The site on this target, a DUF2299 domain-containing protein from Sulfolobaceae, poses a problem of mixed chemistry. Its helices, strands and loops set aromatic and aliphatic side chains among acids, bases and amides. A binder has to cover the oily groups while giving any polar group it buries a substitute for water.

The target sequence is: MDSDIVDLFKELGMKVEKGKGEGLYFHVTVSPPVGNAPAVSIIRPNANSKYYIVTMLIELDISRVTSEKIKRVLIELAKMNVEAFMNPPDKPNLIQIAKLLYSEGLTKNEVINAVTLVKNAGFLAYNLIYD

The starting design, a 94-residue minibinder that meets the site mostly with its strands, is: GPKREAKLKIKGKDIDGEVLAANKFEESGHTLYKLLITSDDTIYHIPFYEELKDAVVFIQDGDKITIYEFSEVKADIKRDGEDVSVTMEITKEN

Predicted complex (target, then binder):
Amino acid sequence: MDSDIVDLFKELGMKVEKGKGEGLYFHVTVSPPVGNAPAVSIIRPNANSKYYIVTMLIELDISRVTSEKIKRVLIELAKMNVEAFMNPPDKPNLIQIAKLLYSEGLTKNEVINAVTLVKNAGFLAYNLIYD
Amino acid sequence: GPKREAKLKIKGKDIDGEVLAANKFEESGHTLYKLLITSDDTIYHIPFYEELKDAVVFIQDGDKITIYEFSEVKADIKRDGEDVSVTMEITKEN
Repeated sequence: MDSDIVDLFKELGMKVEKGKGEGLYFHVTVSPPVGNAPAVSIIRPNANSKYYIVTMLIELDISRVTSEKIKRVLIELAKMNVEAFMNPPDKPNLIQIAKLLYSEGLTKNEVINAVTLVKNAGFLAYNLIYD
Repeated sequence: GPKREAKLKIKGKDIDGEVLAANKFEESGHTLYKLLITSDDTIYHIPFYEELKDAVVFIQDGDKITIYEFSEVKADIKRDGEDVSVTMEITKEN
């Protein structure tokens, strides 16, 4: 499945690069071939892991962040079947958004949908913070 | 207001927390409960695959996120309107 994921996004015309993280069995980043859009990482931590993690990072203007907005983002993103991590949790300048994909029976369409879902969740998180 | 309580036992440690979210999804033929629970300054994200009794637990302590895979998870998740009660015993790490 690892090599199939790489081939999939290359066939879709995306830029696929090896991730910079160390200690990960499989790590690639997927981004548009041109522009400055944030990259989405696809990770399998260990050779025997039963899941992939599809994740992206969103930088925040800390001056726009309130505790009420943080709680709202966490609750609303949870409804989208993603995980959202505020970093640091009390005064975040970064949101990490992650979608867990169980690897058994995983289809290429499910991987594509996860990348789209993470991007859409990022857009929602951005809008909730900057609203 | 509503009661939103969690009692977790993770790797032998008892944790009492508040349930911020408890959502149910259908994904690839599995029933998936996603729990978002806070306890003091620690945040737990718990995707729980009901039929498989597998959970992947994300534990955020400050800016550090640790991920654990568990099997043979015992869970009792009760949702009644805005009231949520979660009891989970998570001991067998993969």

All structures and shifts in binding described here are computed predictions; none has been measured. Each mutant carries one change in the binder and is compared with the parent, the best design up to that point.

How does Ile90Leu, in strand 8, rate as a change to predicted binding?

Result: Most likely very harmful, and the starting design remains the parent. Neither isomer keeps in contact with the target. Elsewhere, binder His45 and Tyr49 lose their packing against target Glu83 and Leu100, respectively, while other contacts form. These shifts do not clearly explain so large a loss; moving the branch point of the side chain may disturb the binder's own fold.

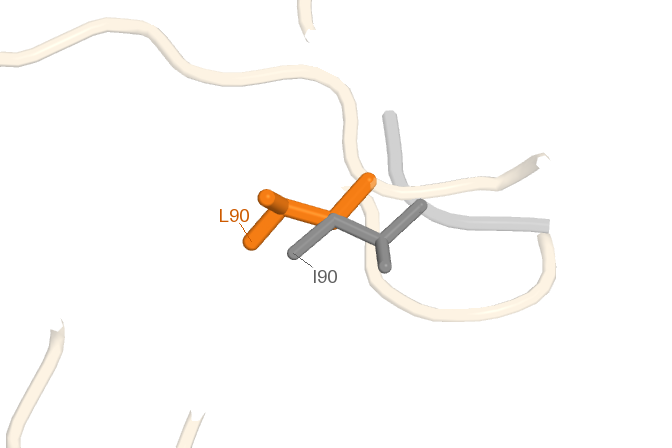
Ile90Leu is shown with the old side chain in gray and the new in orange; target residues, blue in the close-ups, are too distant to appear here. Here and below, any dashes link polar atoms that lie close in one sampled model; a bond that most other predictions lack is treated as absent in the text.

Does modelled binding rise after Lys34Asn, in strand 3?

Result: Yes, it rises, and this mutant becomes the parent. The lysine hydrogen-bonds to target Asn81 and forms a salt bridge with target Glu83, but it also brings its positive charge close to the target's Lys99. The shorter, neutral asparagine hydrogen-bonds to both Asn81 and Glu83. Relief from repulsion probably outweighs the lost salt bridge.

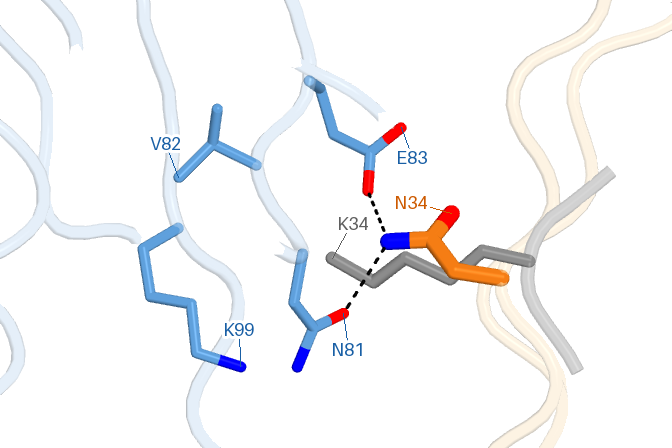
Lys34Asn is shown with target Asn81, Val82, Glu83 and Lys99.

Would the loop mutant Asp63Ser be expected to outcompete the parent for the target?

Result: Plausibly not; they look evenly matched, so the parent stays. The aspartate only grazes target Asn87 and Pro89, whereas serine hydrogen-bonds to Asn87. A bond at the edge of an interface may do little more than replace one to water.

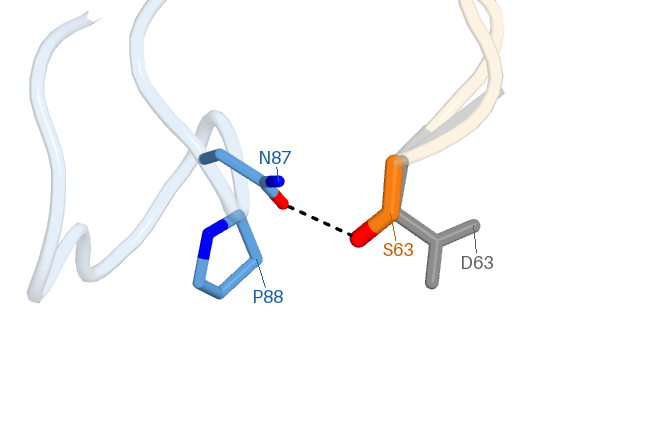
Asp63Ser is shown with target Asn87 and Pro88.

How does Asn34Arg rate for predicted binding?

Result: Strongly harmful, most likely, and Asn34 is kept. Arginine hydrogen-bonds to target Asn81, lies against Asn81 and Val82, and forms a salt bridge with Glu83. Like the original lysine, however, it puts a positive charge near the target's Lys99. Binder Tyr49 also loses contact with target Tyr102. Both long, basic residues fare worse than asparagine, which suggests that this position suits a compact, neutral hydrogen-bonding group.

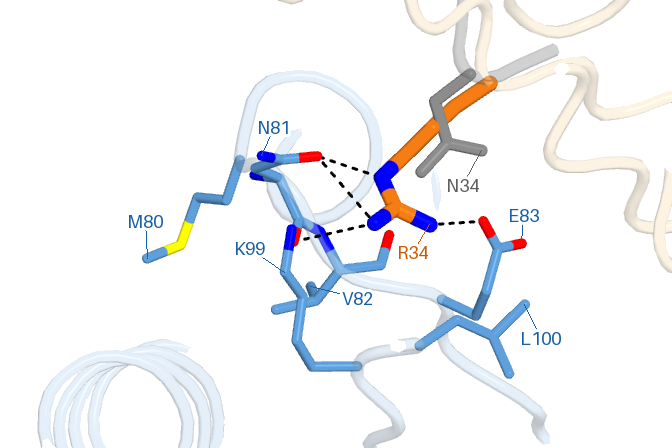
Asn34Arg is shown with target residues including Asn81, Val82, Glu83 and Lys99.

Does computed binding rise after His30Phe, in strand 3?

Result: No, it stays about flat, and the parent is unchanged. Neither ring makes lasting contact with the target in this comparison, so the more hydrophobic phenylalanine presumably has nothing to bury itself against.

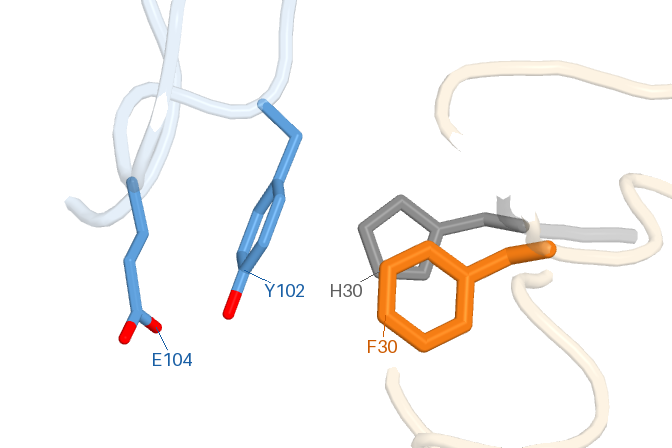
His30Phe is shown with target Tyr102 and Glu104.

Would Phe25Lys, in strand 2, be predicted to outcompete the parent?

Result: No, plausibly it would lose by a wide margin, and Phe25 stays. The phenylalanine rests against target Lys79 and Asn81. The mutant cannot be placed reliably on the target, so its contacts are unknown. A likely reason for the loss is that a flat ring can cover the hydrocarbon stem of Lys79, whereas another lysine offers less surface and a repelling charge.

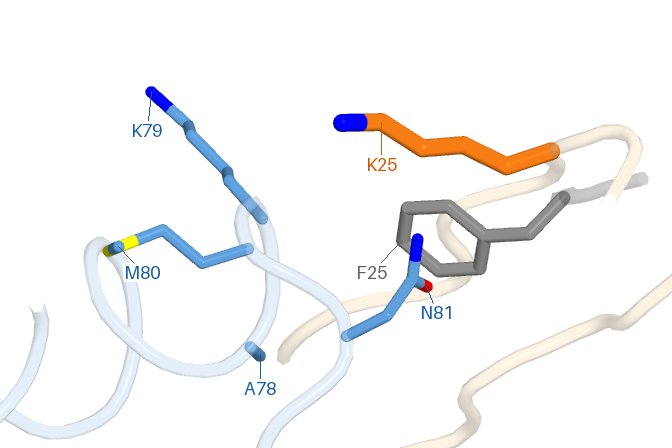
Phe25Lys is shown with target Ala78, Lys79, Met80 and Asn81.

How does the charge reversal Glu69Lys, in strand 6, rate in the predictions?

Result: Most likely very harmful to binding, so it is dropped. The glutamate hydrogen-bonds to target Ser49 and the backbone of Lys50, and lies against Ser49 and Tyr51. Lysine retains only the Tyr51 contact. The salt bridge from binder Asp54 to target Lys50 also disappears, as does the packing of binder Pro47 and Val56. This target loop appears to need a hydrogen-bond acceptor, a role that a charged amine cannot fill.

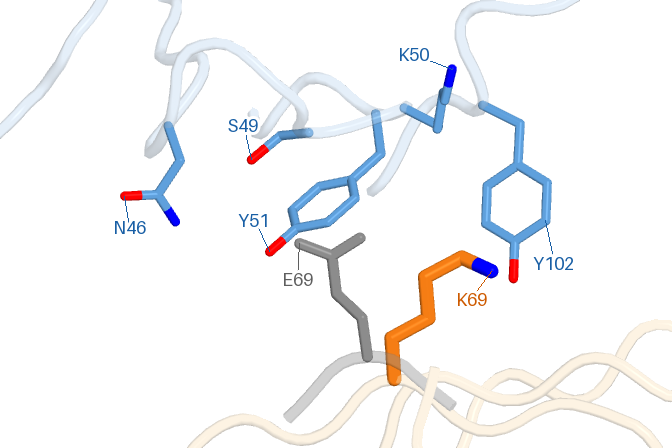
Glu69Lys is shown with target residues including Ser49, Lys50 and Tyr51.

Is binding predicted to rise after Phe58Ala, in strand 5?

Result: No, it falls sharply, and the parent stands. The phenylalanine lies against target Glu83 and Phe85, while alanine reaches only Phe85. Binder Asn34 also loses its hydrogen bond to Glu83, and binder Phe25 its contact with target Lys79. Removing the ring probably leaves a hollow over the target's strands that small adjustments elsewhere cannot fill.

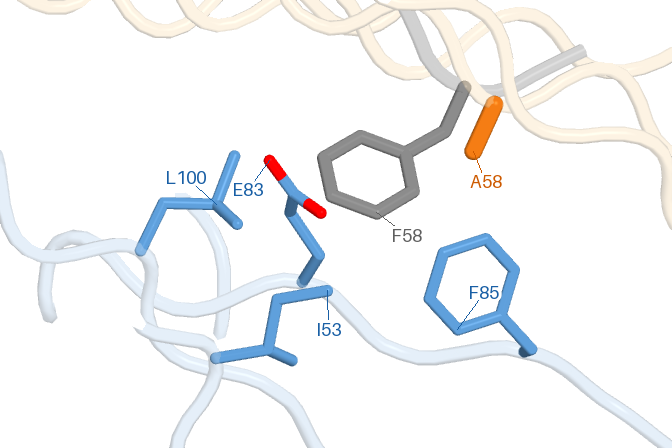
Phe58Ala is shown with target Ile53, Glu83, Phe85 and Leu100.

Would Glu27Ser, in strand 2, be expected to beat the parent in a contest for the target?

Result: No, plausibly it would lose heavily, and Glu27 is retained. The glutamate forms a salt bridge with the target's Lys99. Serine, short and uncharged, gives that up and merely brushes target Glu110. Together with the mutants at binder position 34, this suggests that Lys99 is best met by an acid.

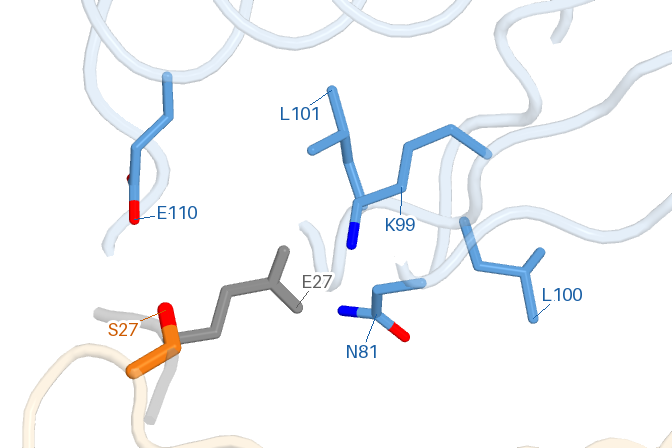
Glu27Ser is shown with target residues including Asn81, Lys99 and Glu110.

How does Asp54Glu, in strand 5, rate as a change to modelled binding?

Result: Neutral, most likely, and the parent keeps its aspartate. Either acid forms a salt bridge with target Lys50 and a hydrogen bond to target Tyr102. There seems to be room for the extra methylene group, but no reward for it.

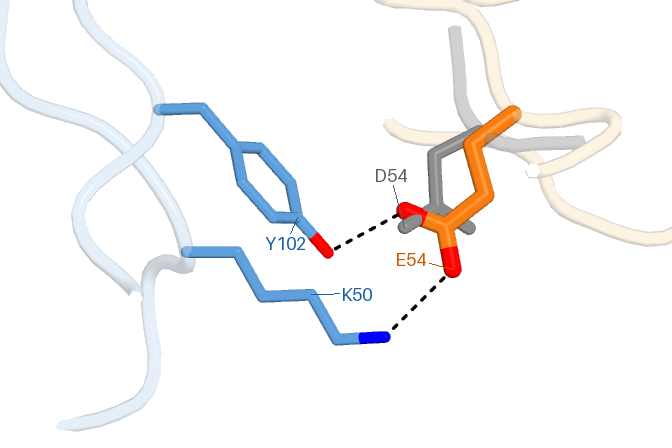
Asp54Glu is shown with target Lys50 and Tyr102.

Does predicted binding rise after Gln60Ile, in strand 5?

Result: No, it falls a long way, and the change is discarded. Glutamine hydrogen-bonds to the backbone of target Met86. Isoleucine cannot, and settles against target Phe85 and Gln96 instead. Contacts shift elsewhere too, with binder Asn34 losing its bond to target Asn81 and binder Tyr49 leaving target Tyr102. The backbone bond may help hold the binder in register, which nonpolar contact does not seem to replace.

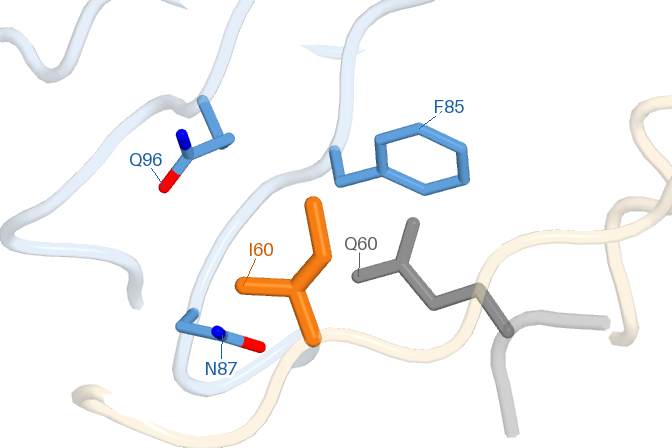
Gln60Ile is shown with target Phe85, Asn87 and Gln96, with the old binder superimposed on the new pose.

Would Ile67Val, in strand 6, be predicted to outcompete the parent?

Result: Yes, plausibly it would, and it becomes the new parent, carrying Asn34 with it. The isoleucine is in marginal contact with target Tyr51 and Ile53, and the valine has no persistent contact in this comparison. The contacts therefore do not account for the gain. Valine keeps the branching that suits a strand, and its smaller size may let neighbouring residues settle more easily.

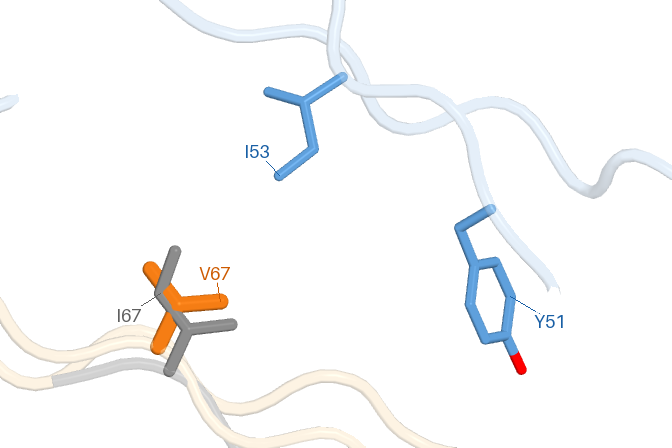
Ile67Val is shown with target Tyr51 and Ile53.

How does Leu32Arg, in strand 3, rate for computed binding?

Result: Very harmful, most likely, so Leu32 stays. The leucine only skims target Asn81 and Lys99. Arginine hydrogen-bonds to target Asn81 and the Leu100 backbone and forms a salt bridge with Glu83, but its charge ends up near Lys99. Meanwhile, binder Asn34 loses its bonds to the Asn81 and Glu83 side chains. The new contacts apparently come at the price of repulsion and a disrupted polar network.

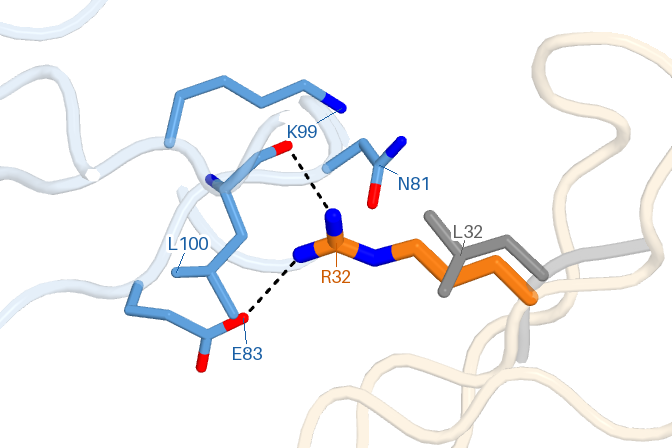
Leu32Arg is shown with target Asn81, Glu83, Lys99 and Leu100.

Does modelled binding rise after Leu32Trp?

Result: No, it falls steeply, and the parent holds. Tryptophan reaches target Leu100, which leucine does not. Binder His45 gains a hydrogen bond to target Glu83, but loses its packing against Glu83 and Ala84 and its bond to the Ala84 backbone. Since tryptophan is neutral, charge cannot be the whole difficulty at position 32; both large replacements may crowd their surroundings.

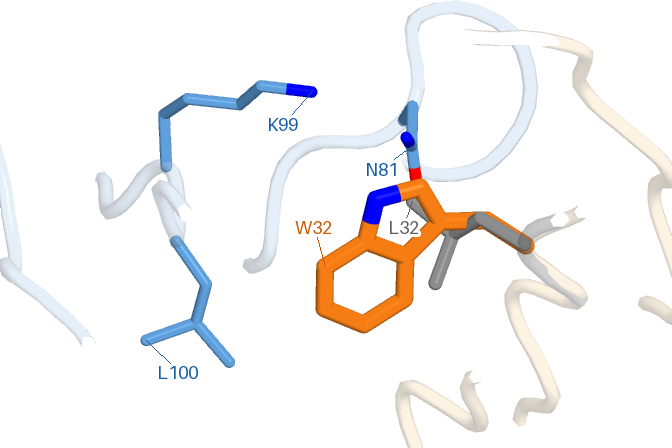
Leu32Trp is shown with target Asn81, Lys99 and Leu100.

Would Pro47His, in strand 4, be expected to outcompete the parent?

Result: Yes, plausibly it would, and it takes over as parent with Asn34 and Val67 in place. Proline lies against target Leu100. Histidine keeps that contact and also reaches target Glu83, resting against it and forming a hydrogen bond. Binder Leu20 picks up target Ile75, and binder Ser28 gains contacts with target Gly105 and Glu110, although binder His45 lets go of target Ala84 and the salt bridge from binder Asp54 to target Lys50 is lost. A polar ring probably suits this boundary between an acid and an oily side chain, and replacing proline may also relax the strand.

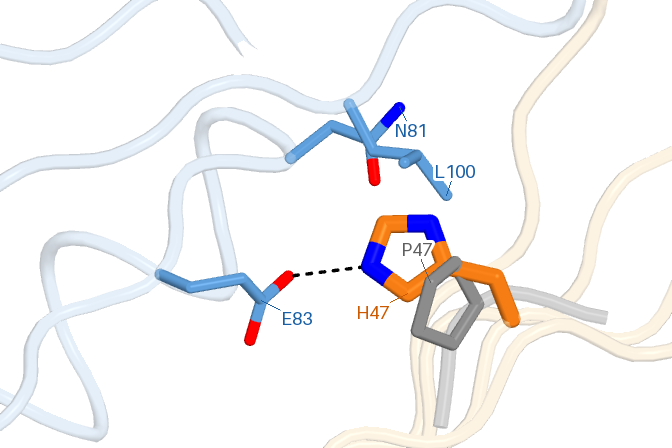
Pro47His is shown with target Asn81, Glu83 and Leu100.

How does Leu36Ala, in strand 3, rate as a change to predicted binding?

Result: Harmful, most likely, and it is not carried forward. The leucine nestles against Leu74 and Ile75 on a target helix, whereas alanine hardly reaches Leu74. Binder Leu20 shifts from Ile75 to Leu74, which apparently fails to make up for the lost hydrophobic cover.

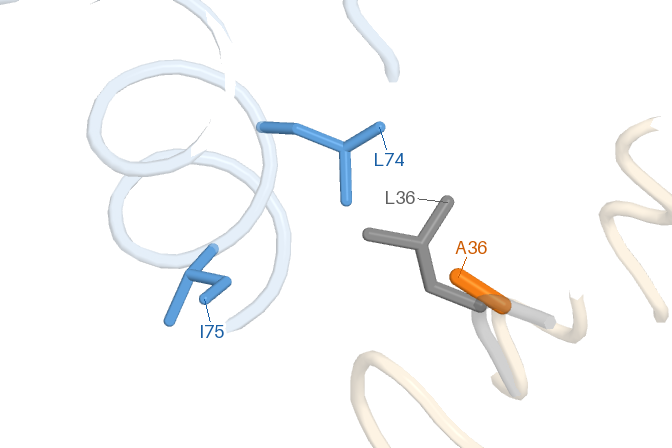
Leu36Ala is shown with target Leu74 and Ile75.

Is binding computed to rise after Leu32Val?

Result: No, it falls, though less than with arginine or tryptophan, and the parent is kept. Leucine's light touch on target Asn81 disappears. Binder Asn23 gains hydrogen bonds, but binder Phe25 loses its packing against target Lys79 and Met80, and binder Glu27 its bond to Asn81. With both larger and smaller replacements losing, Leu32 may act as a spacer that positions its neighbours.

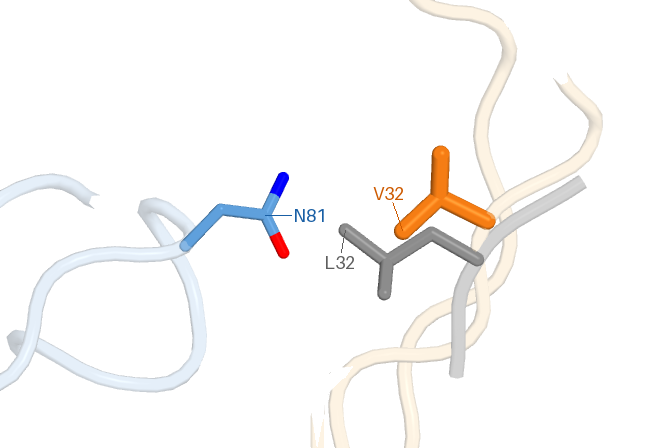
Leu32Val is shown with target Asn81.

The best design overall is Lys34Asn/Pro47His/Ile67Val. It is predicted to bind far better than the starting design, and its interface is modelled with confidence.

Its sequence is: GPKREAKLKIKGKDIDGEVLAANKFEESGHTLYNLLITSDDTIYHIHFYEELKDAVVFIQDGDKITVYEFSEVKADIKRDGEDVSVTMEITKEN

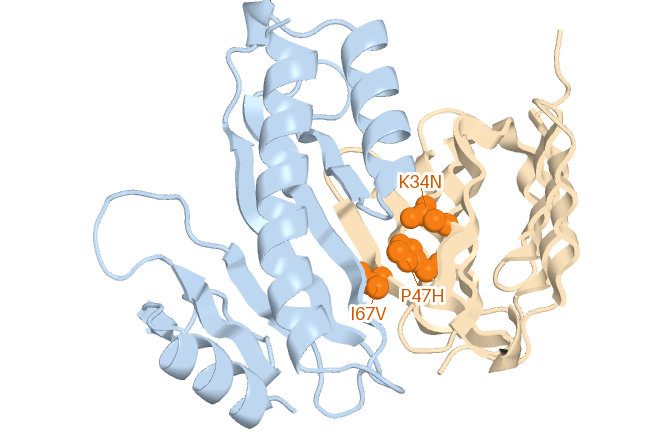
The final complex is shown with the target in pale blue, the binder in pale orange and the side chains that differ from the start as orange spheres.

Around the target's Asn81, Glu83 and Lys99, the predictions favor a carefully arranged polar network. Binder Glu27 supplies an acid for Lys99, Asn34 a short, neutral amide for Asn81 and Glu83, and His47 a ring that hydrogen-bonds to Glu83 while covering Leu100. Lysine or arginine at binder position 34 and arginine at 32 are best avoided, even though each forms a salt bridge with Glu83.

Around that network, the predictions favor substantial nonpolar side chains: binder Phe25 against target Lys79, Met80 and Asn81; Leu36 against Leu74 and Ile75; and Phe58 against Ile53, Phe85 and Leu100. They also favor polar partners for the target's backbone, with binder Gln60 bonding to Met86 and Glu69 to Lys50. Alanine at 36 or 58, lysine at 25 or 69, and isoleucine at 60 all weaken predicted binding.

Binder positions 30, 54 and 63 tolerate the replacements tried, but little direct contact does not make a position free to change. The predictions prefer leucine at 32, isoleucine at 90 and valine at 67, which lies against target Tyr51 in the final model, perhaps because their shapes support the binder residues that carry the interface.